A phenylalanine on a short helical turn, beside an open face of β-sheet, was the landmark of this site. The target was 2-C-methyl-D-erythritol 2,4-cyclodiphosphate synthase from Actinomycetes, and the partner was a 66-residue minibinder that laid two helices across that sheet. Every structure and binding outcome here came from computed models of the complex, not from measurement.

The target sequence was: MGSVGVLIGQGFDAHRFAPAGSGRELWIAGLYWPVPDSCSEADAAKYEGIEGDSDGDVAAHALIDALLAAARLGDIGSLFGVGADAHGAGMHGIDMLQEVVAHLASNGYTPASASVAIIGNRPKIGTRRAEAEAALSAAVGCPVSVTATTTDHMGFTGHGEGIAAIANALVEKI

The starting binder was: SEEARRQVVQLAAEAARYLQRAAIEVLAVEGPESDGEQIRRLHRELKQVFRDQHAYLNEATERIQQ

Structure prediction before any mutation:
Amino acid sequence: MGSVGVLIGQGFDAHRFAPAGSGRELWIAGLYWPVPDSCSEADAAKYEGIEGDSDGDVAAHALIDALLAAARLGDIGSLFGVGADAHGAGMHGIDMLQEVVAHLASNGYTPASASVAIIGNRPKIGTRRAEAEAALSAAVGCPVSVTATTTDHMGFTGHGEGIAAIANALVEKI
Amino acid sequence: SEEARRQVVQLAAEAARYLQRAAIEVLAVEGPESDGEQIRRLHRELKQVFRDQHAYLNEATERIQQ
């Protein structure tokens, strides 16, 4: 047993999109995705948000679990609770990430690098990938890369019913 | 050491590619219908895969950095 420098963690999250017309804001990869001022109803539906107690940001949640796993500090539920009355209820993923990084620091760990792959049909992550990487990197305090892919129209992600994210993180022991 | 750090980084990259492939395969499974229970079931299944992989990664990382 002996952590001498670098530890690896991995995280995963998946959630359903809220039904069209729910009025739920779309937050993913640390960014708000507003409905464009002028667009068709079909295009507006592509901006309905993700279900969850928090803002539903699966990319942030996957990153949180990856960081906590690398530092062996539990999981998102142990830190933020579950349900409408939990500490994490109503929080944005960026704010949760900042708390996790502070928690790692108080336990002698610092993030070294991370990545997140977002799996789903929408939003088009590529249109704001650099902005997402900047926002997540600032919150985590290390380089965070963002990629996106699909399940080629198969399964709940390919049918547009939900969205998932996979994250990997490296942390260093201080 | 610098070599050990590079090996851990490479291990992390390989593990990331493996898990992404596995997750895409699990998420792509067609079922009779999609609903909240299917999403929760798949979430549990993938979390188990991640736990097993993480136990391996912890052991391998310790060996590399010894």
């Amino acid at each position: 047993m002996g952590s001498v420098g670098v530890l690896i963690g991995q995280g995963f999250d998946a959630h359903r999109f809220a039904p069209a017309g729910s009025g739920r804001e779309l937050w993913i990869a640390g960014l708000y995705w507003p409905v464009p001022d002028s667009c068709s109803e079909a295009d507006a539906a592509k901006y309905e948000g993700i279900e969850g107690d928090s803002d539903g940001d699966v990319a942030a949640h996957a990153l949180i679990d990856a960081l906590l796993a690398a530092a062996r500090l539990g999981d998102i539920g142990s830190l933020f609770g579950v349900g409408a009355d939990a500490h994490g209820a109503g929080m944005h993923g960026i704010d949760m990430l900042q708390e996790v990084v502070a928690h790692l620091a108080s336990n002698g760990y610092t993030p070294a690098s991370a990545s997140v792959a977002i799996i789903g049909n929408r939003p088009k992550i590529g249109t704001r990938r650099a902005e997402a990487e900047a926002a997540l990197s600032a919150a985590v305090g290390c380089p965070v890369s963002v990629t996106a892919t699909t399940t080629d129209h198969m399964g709940f992600t390919g049918h547009g019913e939900g969205i998932a994210a996979i994250a990997n993180a490296l942390v260093e022991k201080i | 050491s610098e070599e050990a750090r590079r090996q851990v980084v490479q291990l992390a990259a390989e593990a990331a590619r493996y898990l992404q492939r596995a997750a895409i395969e699990v998420l792509a499974v067609e079922g009779p219908e999609s609903d909240g229970e299917q999403i929760r079931r798949l979430h549990r299944e993938l979390k188990q895969v991640f736990r097993d992989q993480h136990a391996y990664l912890n052991e391998a990382t310790e060996r590399i950095q010894q």

That phenylalanine, target Phe156, lay near the loop joining the binder's helices. From there the helices ran over target Phe12, Gln10 and Ile8 toward Val6. Each design was compared with the baseline, meaning the best binder up to that point.

The Val29Thr+Gln65Asn variant was predicted to bind about as strongly as the starting binder, which stayed the baseline. Loop residue 29 only grazed target Gly155 in either form. At the end of helix 2, the shorter asparagine gave up glutamine's packing against target Val4 and its hydrogen bond to the Val6 backbone, at no apparent net cost.

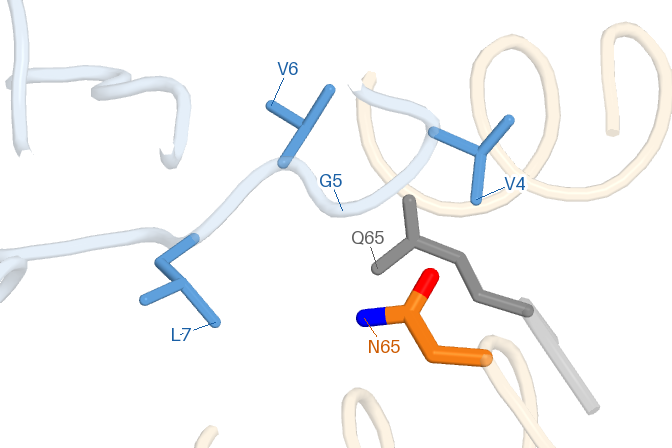
Gln65Asn is shown with the old side chain in gray, the new one in orange, and target Val4, Gly5, Val6 and Leu7 in blue. In every panel, a dashed line is a polar contact in that particular model; the description keeps to bonds found in a majority of the models.

The His54Gln variant was predicted to be a far stronger binder than the baseline. In helix 2, histidine had rested against target Ala69 and hydrogen-bonded to the Ile8 backbone. Glutamine kept these contacts and also reached the backbone of target Gln10. Its flexible amide can donate and accept hydrogen bonds at once, which plausibly suited the exposed backbone of this strand. This design became the baseline.

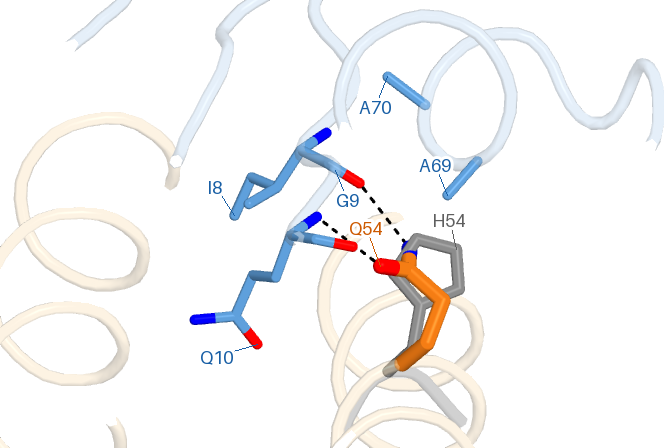
His54Gln is shown with target Ile8, Gly9, Gln10 and Ala69.

Swapped into the baseline, Val8Ala+Leu27Pro severely impaired predicted binding. In helix 1, Val8 had covered target Val6 and Ile8, while Leu27 had nestled among target Phe12, Ile119 and Phe156. The variant could not be placed reliably on the target, so its contacts were unknown. Proline can disrupt a helix and alanine offers less hydrophobic surface, so either may have contributed.

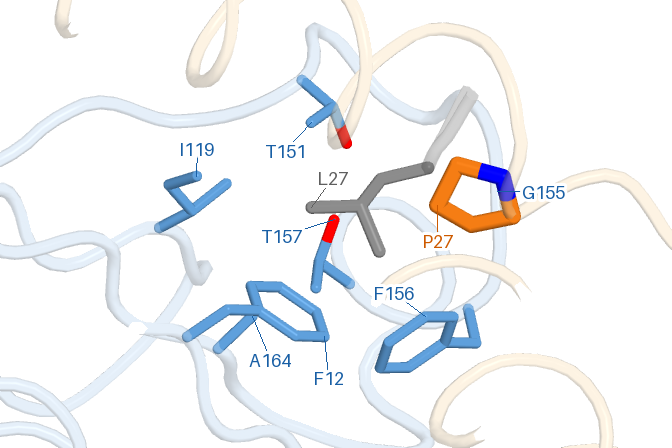
Leu27Pro is shown with target residues including Phe12, Ile119 and Phe156.

Leu27Phe+Glu30Arg was expected to disfavor complex formation. The new ring touched target Ile119, Phe156 and Ala164 but lost leucine's contact with Phe12. In the binder's loop, arginine still hydrogen-bonded to target His159, but lacked glutamate's contacts with Met154 and the Gly155 backbone. Binder Ala28 also left target Thr151. Larger side chains may have fitted this corner poorly, though their effects could not be separated.

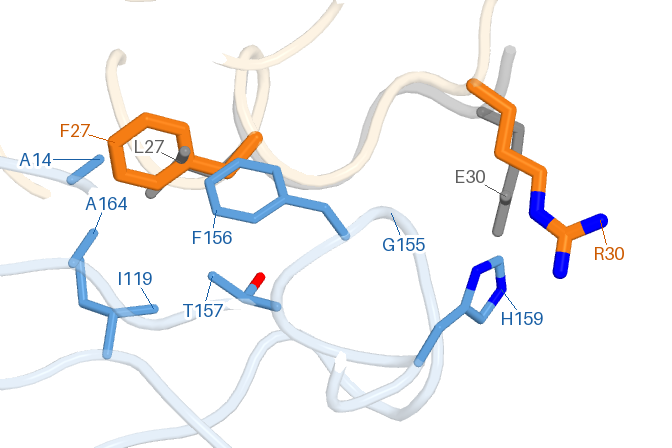
Leu27Phe+Glu30Arg is shown with target Ile119, Gly155, Phe156, His159 and Ala164.

The Asp35Glu variant was computed to bind about as strongly as the baseline. Near the start of helix 2, aspartate had made no lasting contact. The longer glutamate formed a salt bridge with target Arg16 but also pressed against the negatively charged Glu161. Attraction and repulsion may have cancelled, and the replacement was not kept.

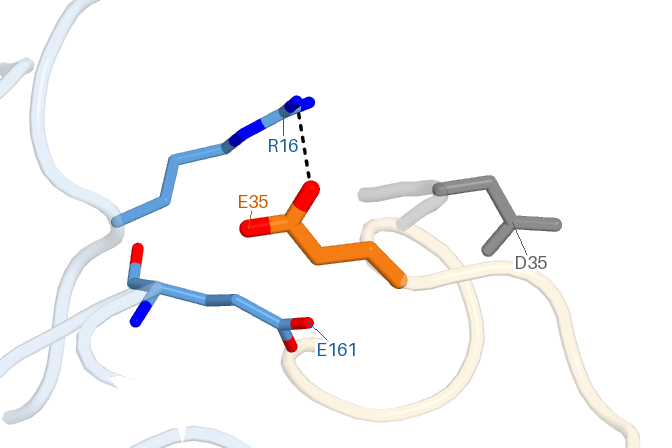
Asp35Glu is shown with target Arg16 and Glu161.

The Ser34Ala variant was no different from the baseline in predicted binding. This loop serine had no consistent partner in the baseline, whereas alanine leaned on target Glu161, and binder Ile39 picked up target His15. These small additions apparently counted for little, and serine stayed.

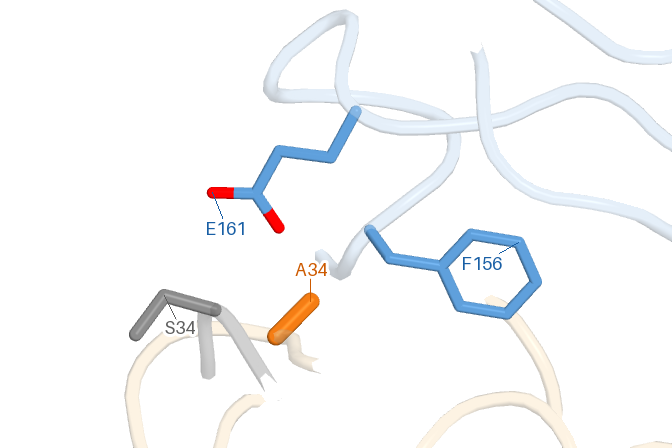
Ser34Ala is shown with target Phe156 and Glu161.

Introduced into the baseline, Val29Glu did not appreciably alter modelled binding. Like valine and threonine before it, glutamate merely brushed target Gly155, suggesting that this loop position was too peripheral for its chemistry to matter much.

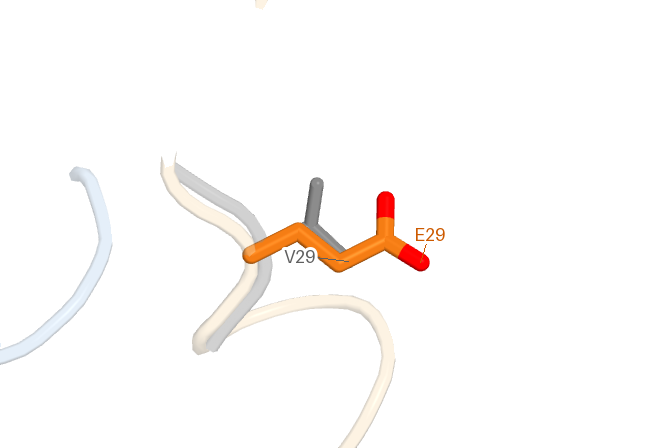
Val29Glu is shown with no target residue near enough to be drawn.

Ala15Leu+Leu27Tyr was predicted to disfavor complex formation by a wide margin. In helix 1, residue 15 lost its backbone hydrogen bond to target Gln10. Tyrosine stayed on target Phe156 but traded Phe12 and Ile119 for Ala14, Thr157 and Ala164. Binder Leu11, Ala16 and Leu42 also lost their packing, although Val9 gained some. Such scattered changes suggested that added bulk at one or both positions had shifted the binder.

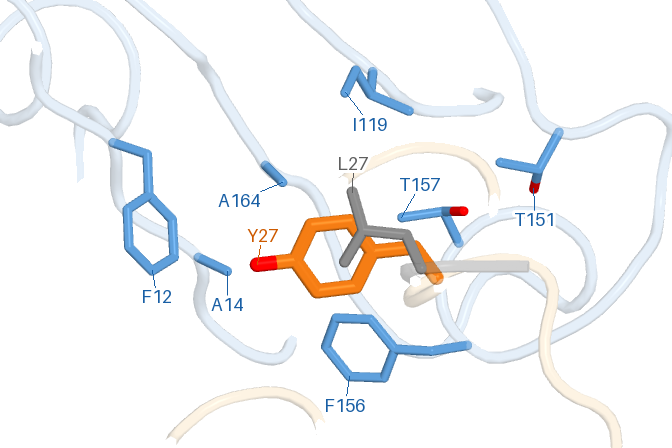
Leu27Tyr is shown with target Phe12, Ala14, Ile119, Phe156, Thr157 and Ala164.

The Gln54Met variant was predicted to bind less strongly than the baseline. Methionine lay against target Gly9, Gln10 and Ala69, but the hydrogen bonds to the Ile8 and Gln10 backbone were gone. Since methionine has a similar reach and no amide, this supported the idea that glutamine's value lay in hydrogen bonding more than in filling space. Glutamine was retained.

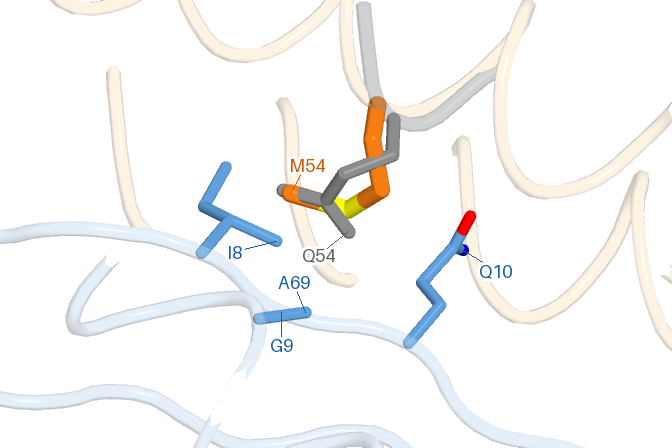
Gln54Met is shown with target Ile8, Gly9, Gln10 and Ala69.

The Leu46Val variant was computed to be about as good a binder as the baseline. From the middle of helix 2, either side chain reached target Phe12, so the smaller one apparently sufficed. Binder Ala15 lost its hydrogen bond to target Gln10 without evident penalty, and the baseline stood.

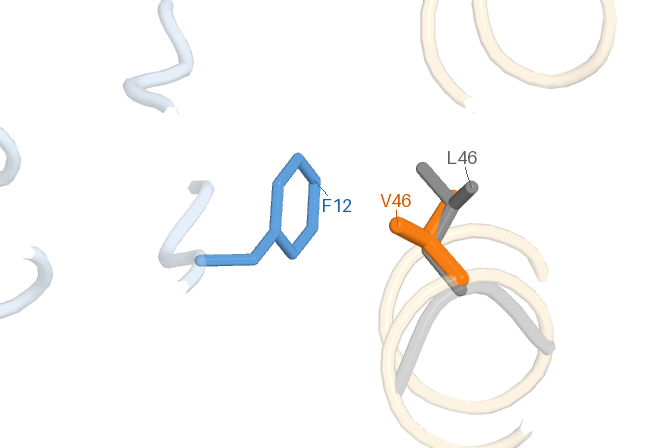
Leu46Val is shown with target Phe12.

Placed in the baseline, Ala12Phe impaired predicted binding. This helix 1 alanine had touched target Ile8, and the ring added Asn168, Ala169 and Leu170. On the other helix, however, binder Lys47 lost its salt bridge to target Asp65 and its hydrogen bond to the backbone of target Phe12. The ring may have acted as a wedge, gaining local contact at the expense of the overall fit.

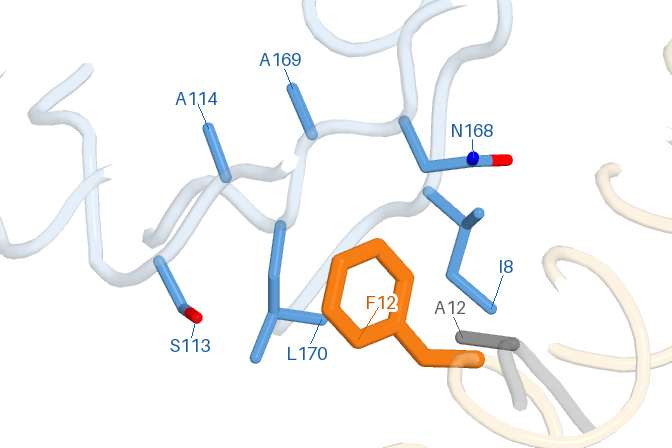
Ala12Phe is shown with target Ile8, Asn168, Ala169 and Leu170.

Phe50Ile+Glu62Asp was expected to favor complex formation, and this pair in helix 2 entered the baseline. Isoleucine still covered target Gln10, Gly11 and Phe12 but no longer reached Ile166, while aspartate preserved the salt bridge to target Arg72. Meanwhile, binder Ala12, Leu19 and Ile24 gained contact with target Leu170, Ile166 and Ile119, respectively. Removing the ring perhaps let helix 1 settle onto the sheet, but neither replacement was tested alone.

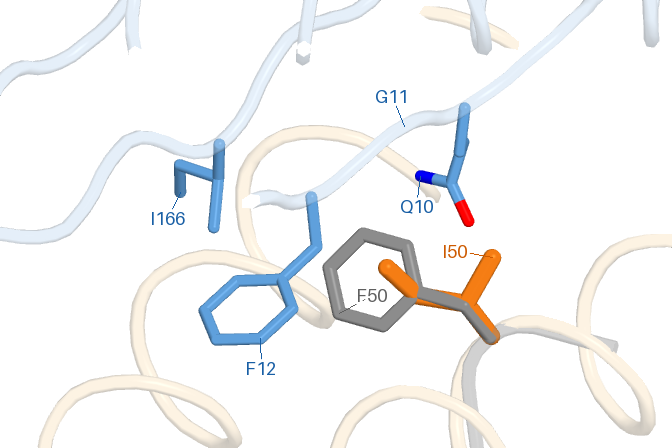
Phe50Ile is shown with target Gln10, Gly11, Phe12 and Ile166.

The Asn58Asp variant was predicted to bind about as strongly as this new baseline, and was not carried forward. In helix 2, asparagine already lay against target Arg72, and aspartate added a salt bridge. With binder Asp62 already paired to that arginine, another negative charge may have had little to offer.

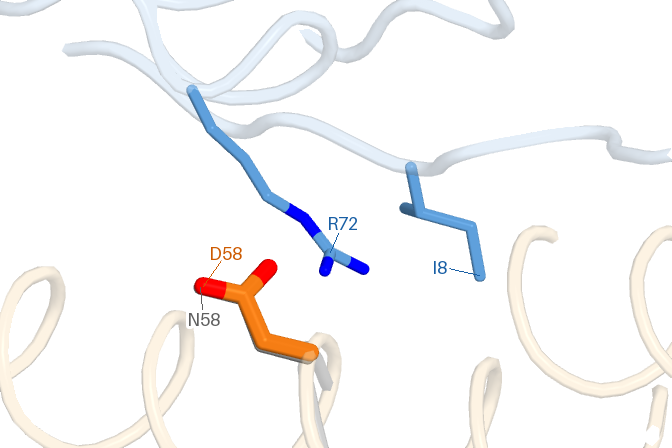
Asn58Asp is shown with target Ile8 and Arg72.

The Asp35Asn variant was on a par with the baseline in expected binding. By now binder Asp35 sat against the like charge of target Glu161. Asparagine removed that pairing but only skimmed target Arg16, and binder Gln38 lost its hydrogen bond to the target Phe156 backbone. Any relief from repulsion may have been offset, and the baseline was unchanged.

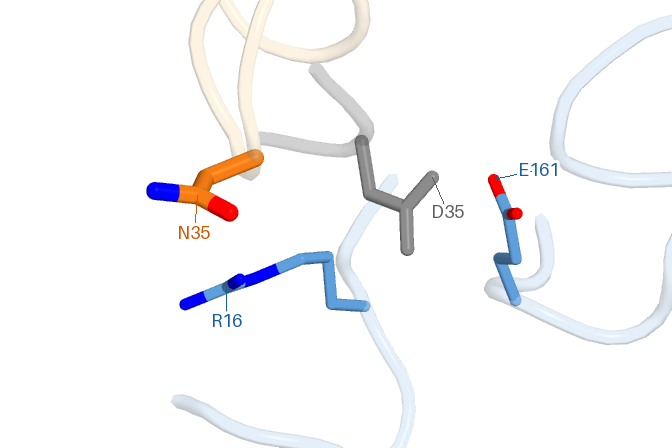
Asp35Asn is shown with target Arg16 and Glu161.

Swapped into the baseline, Glu30Ile+Gln53Glu weakened modelled binding. Residue 53, in helix 2, hardly met target Gln10 in either form. Isoleucine at 30 engaged target Phe156 through packing and a backbone hydrogen bond, abandoning glutamate's contacts with Met154, Gly155 and His159, and binder Leu27 slipped off target Phe12. The loop replacement looked the likelier cause, although it was not isolated.

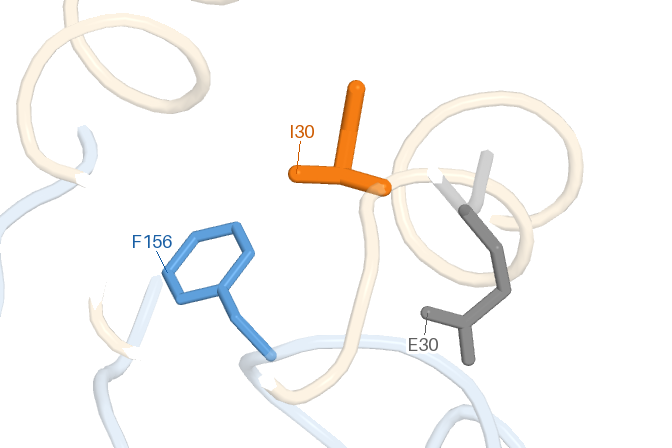
Glu30Ile is shown beside target Phe156, with the old binder laid onto the new pose.

Asp35Ala+Leu42Ala was predicted to favor complex formation, and became the baseline. Alanine at 35 touched target Glu161 without a repelling charge, while alanine at 42, also in helix 2, largely withdrew from target Phe156. Binder Gln38 now packed against that ring, and Leu27 and Ile39 gained target Ala164 and His15, respectively, though binder His43 and Lys47 lost some contacts. Less charge and less bulk may together have improved the seating, but neither replacement could take the credit alone.

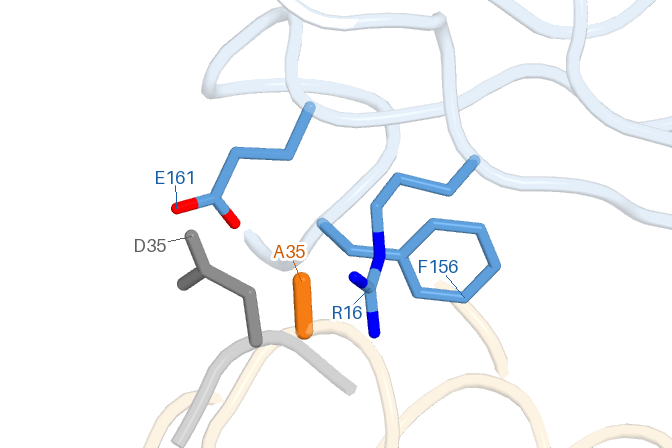
Asp35Ala is shown with target Arg16, Phe156 and Glu161.

The best design overall thus carried Asp35Ala+Leu42Ala+Phe50Ile+His54Gln+Glu62Asp. It was predicted to bind far more strongly than the start, with a confidently modelled interface.

Its sequence was: SEEARRQVVQLAAEAARYLQRAAIEVLAVEGPESAGEQIRRAHRELKQVIRDQQAYLNEATDRIQQ

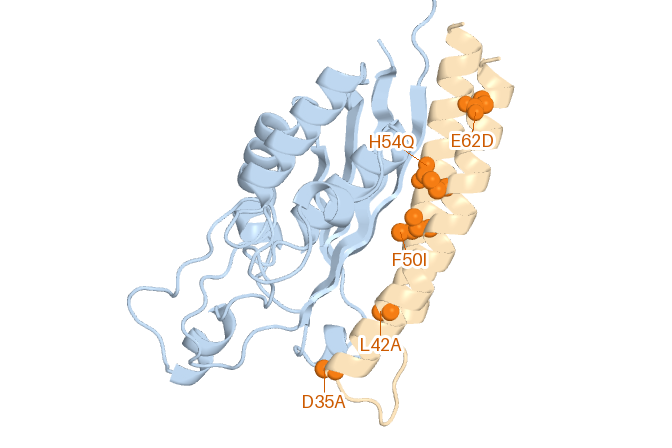
The whole final complex is shown with the target in pale blue, the binder in pale orange, and side chains that differ from the start as orange spheres.

So what did this target want from a binder? Most clearly, the predictions favored glutamine at binder position 54, hydrogen-bonded to the backbone of target Ile8 and Gln10. Across the sheet they favored modest aliphatic side chains: binder Val8, Leu11, Ala12 and Leu57 around target Ile8, binder Ile50 and leucine or valine at 46 on target Phe12, and binder Leu27 among target Phe12, Ile119 and Phe156. At the margins, the best design paired its Glu30 with target His159 and its Asp62 with target Arg72, and had small, neutral residues at 35 and 42.

The predictions disfavored methionine at binder position 54 and an aromatic ring at 12. They also went against proline or aromatics at 27, alanine at 8, leucine at 15 and the loss of Glu30, although all of those were seen only in paired replacements. Extra salt bridges from 35 or 58 brought no clear gain. What the models appeared to reward was hydrogen bonding to the target's backbone, with side chains compact enough to let both helices lie close to the sheet.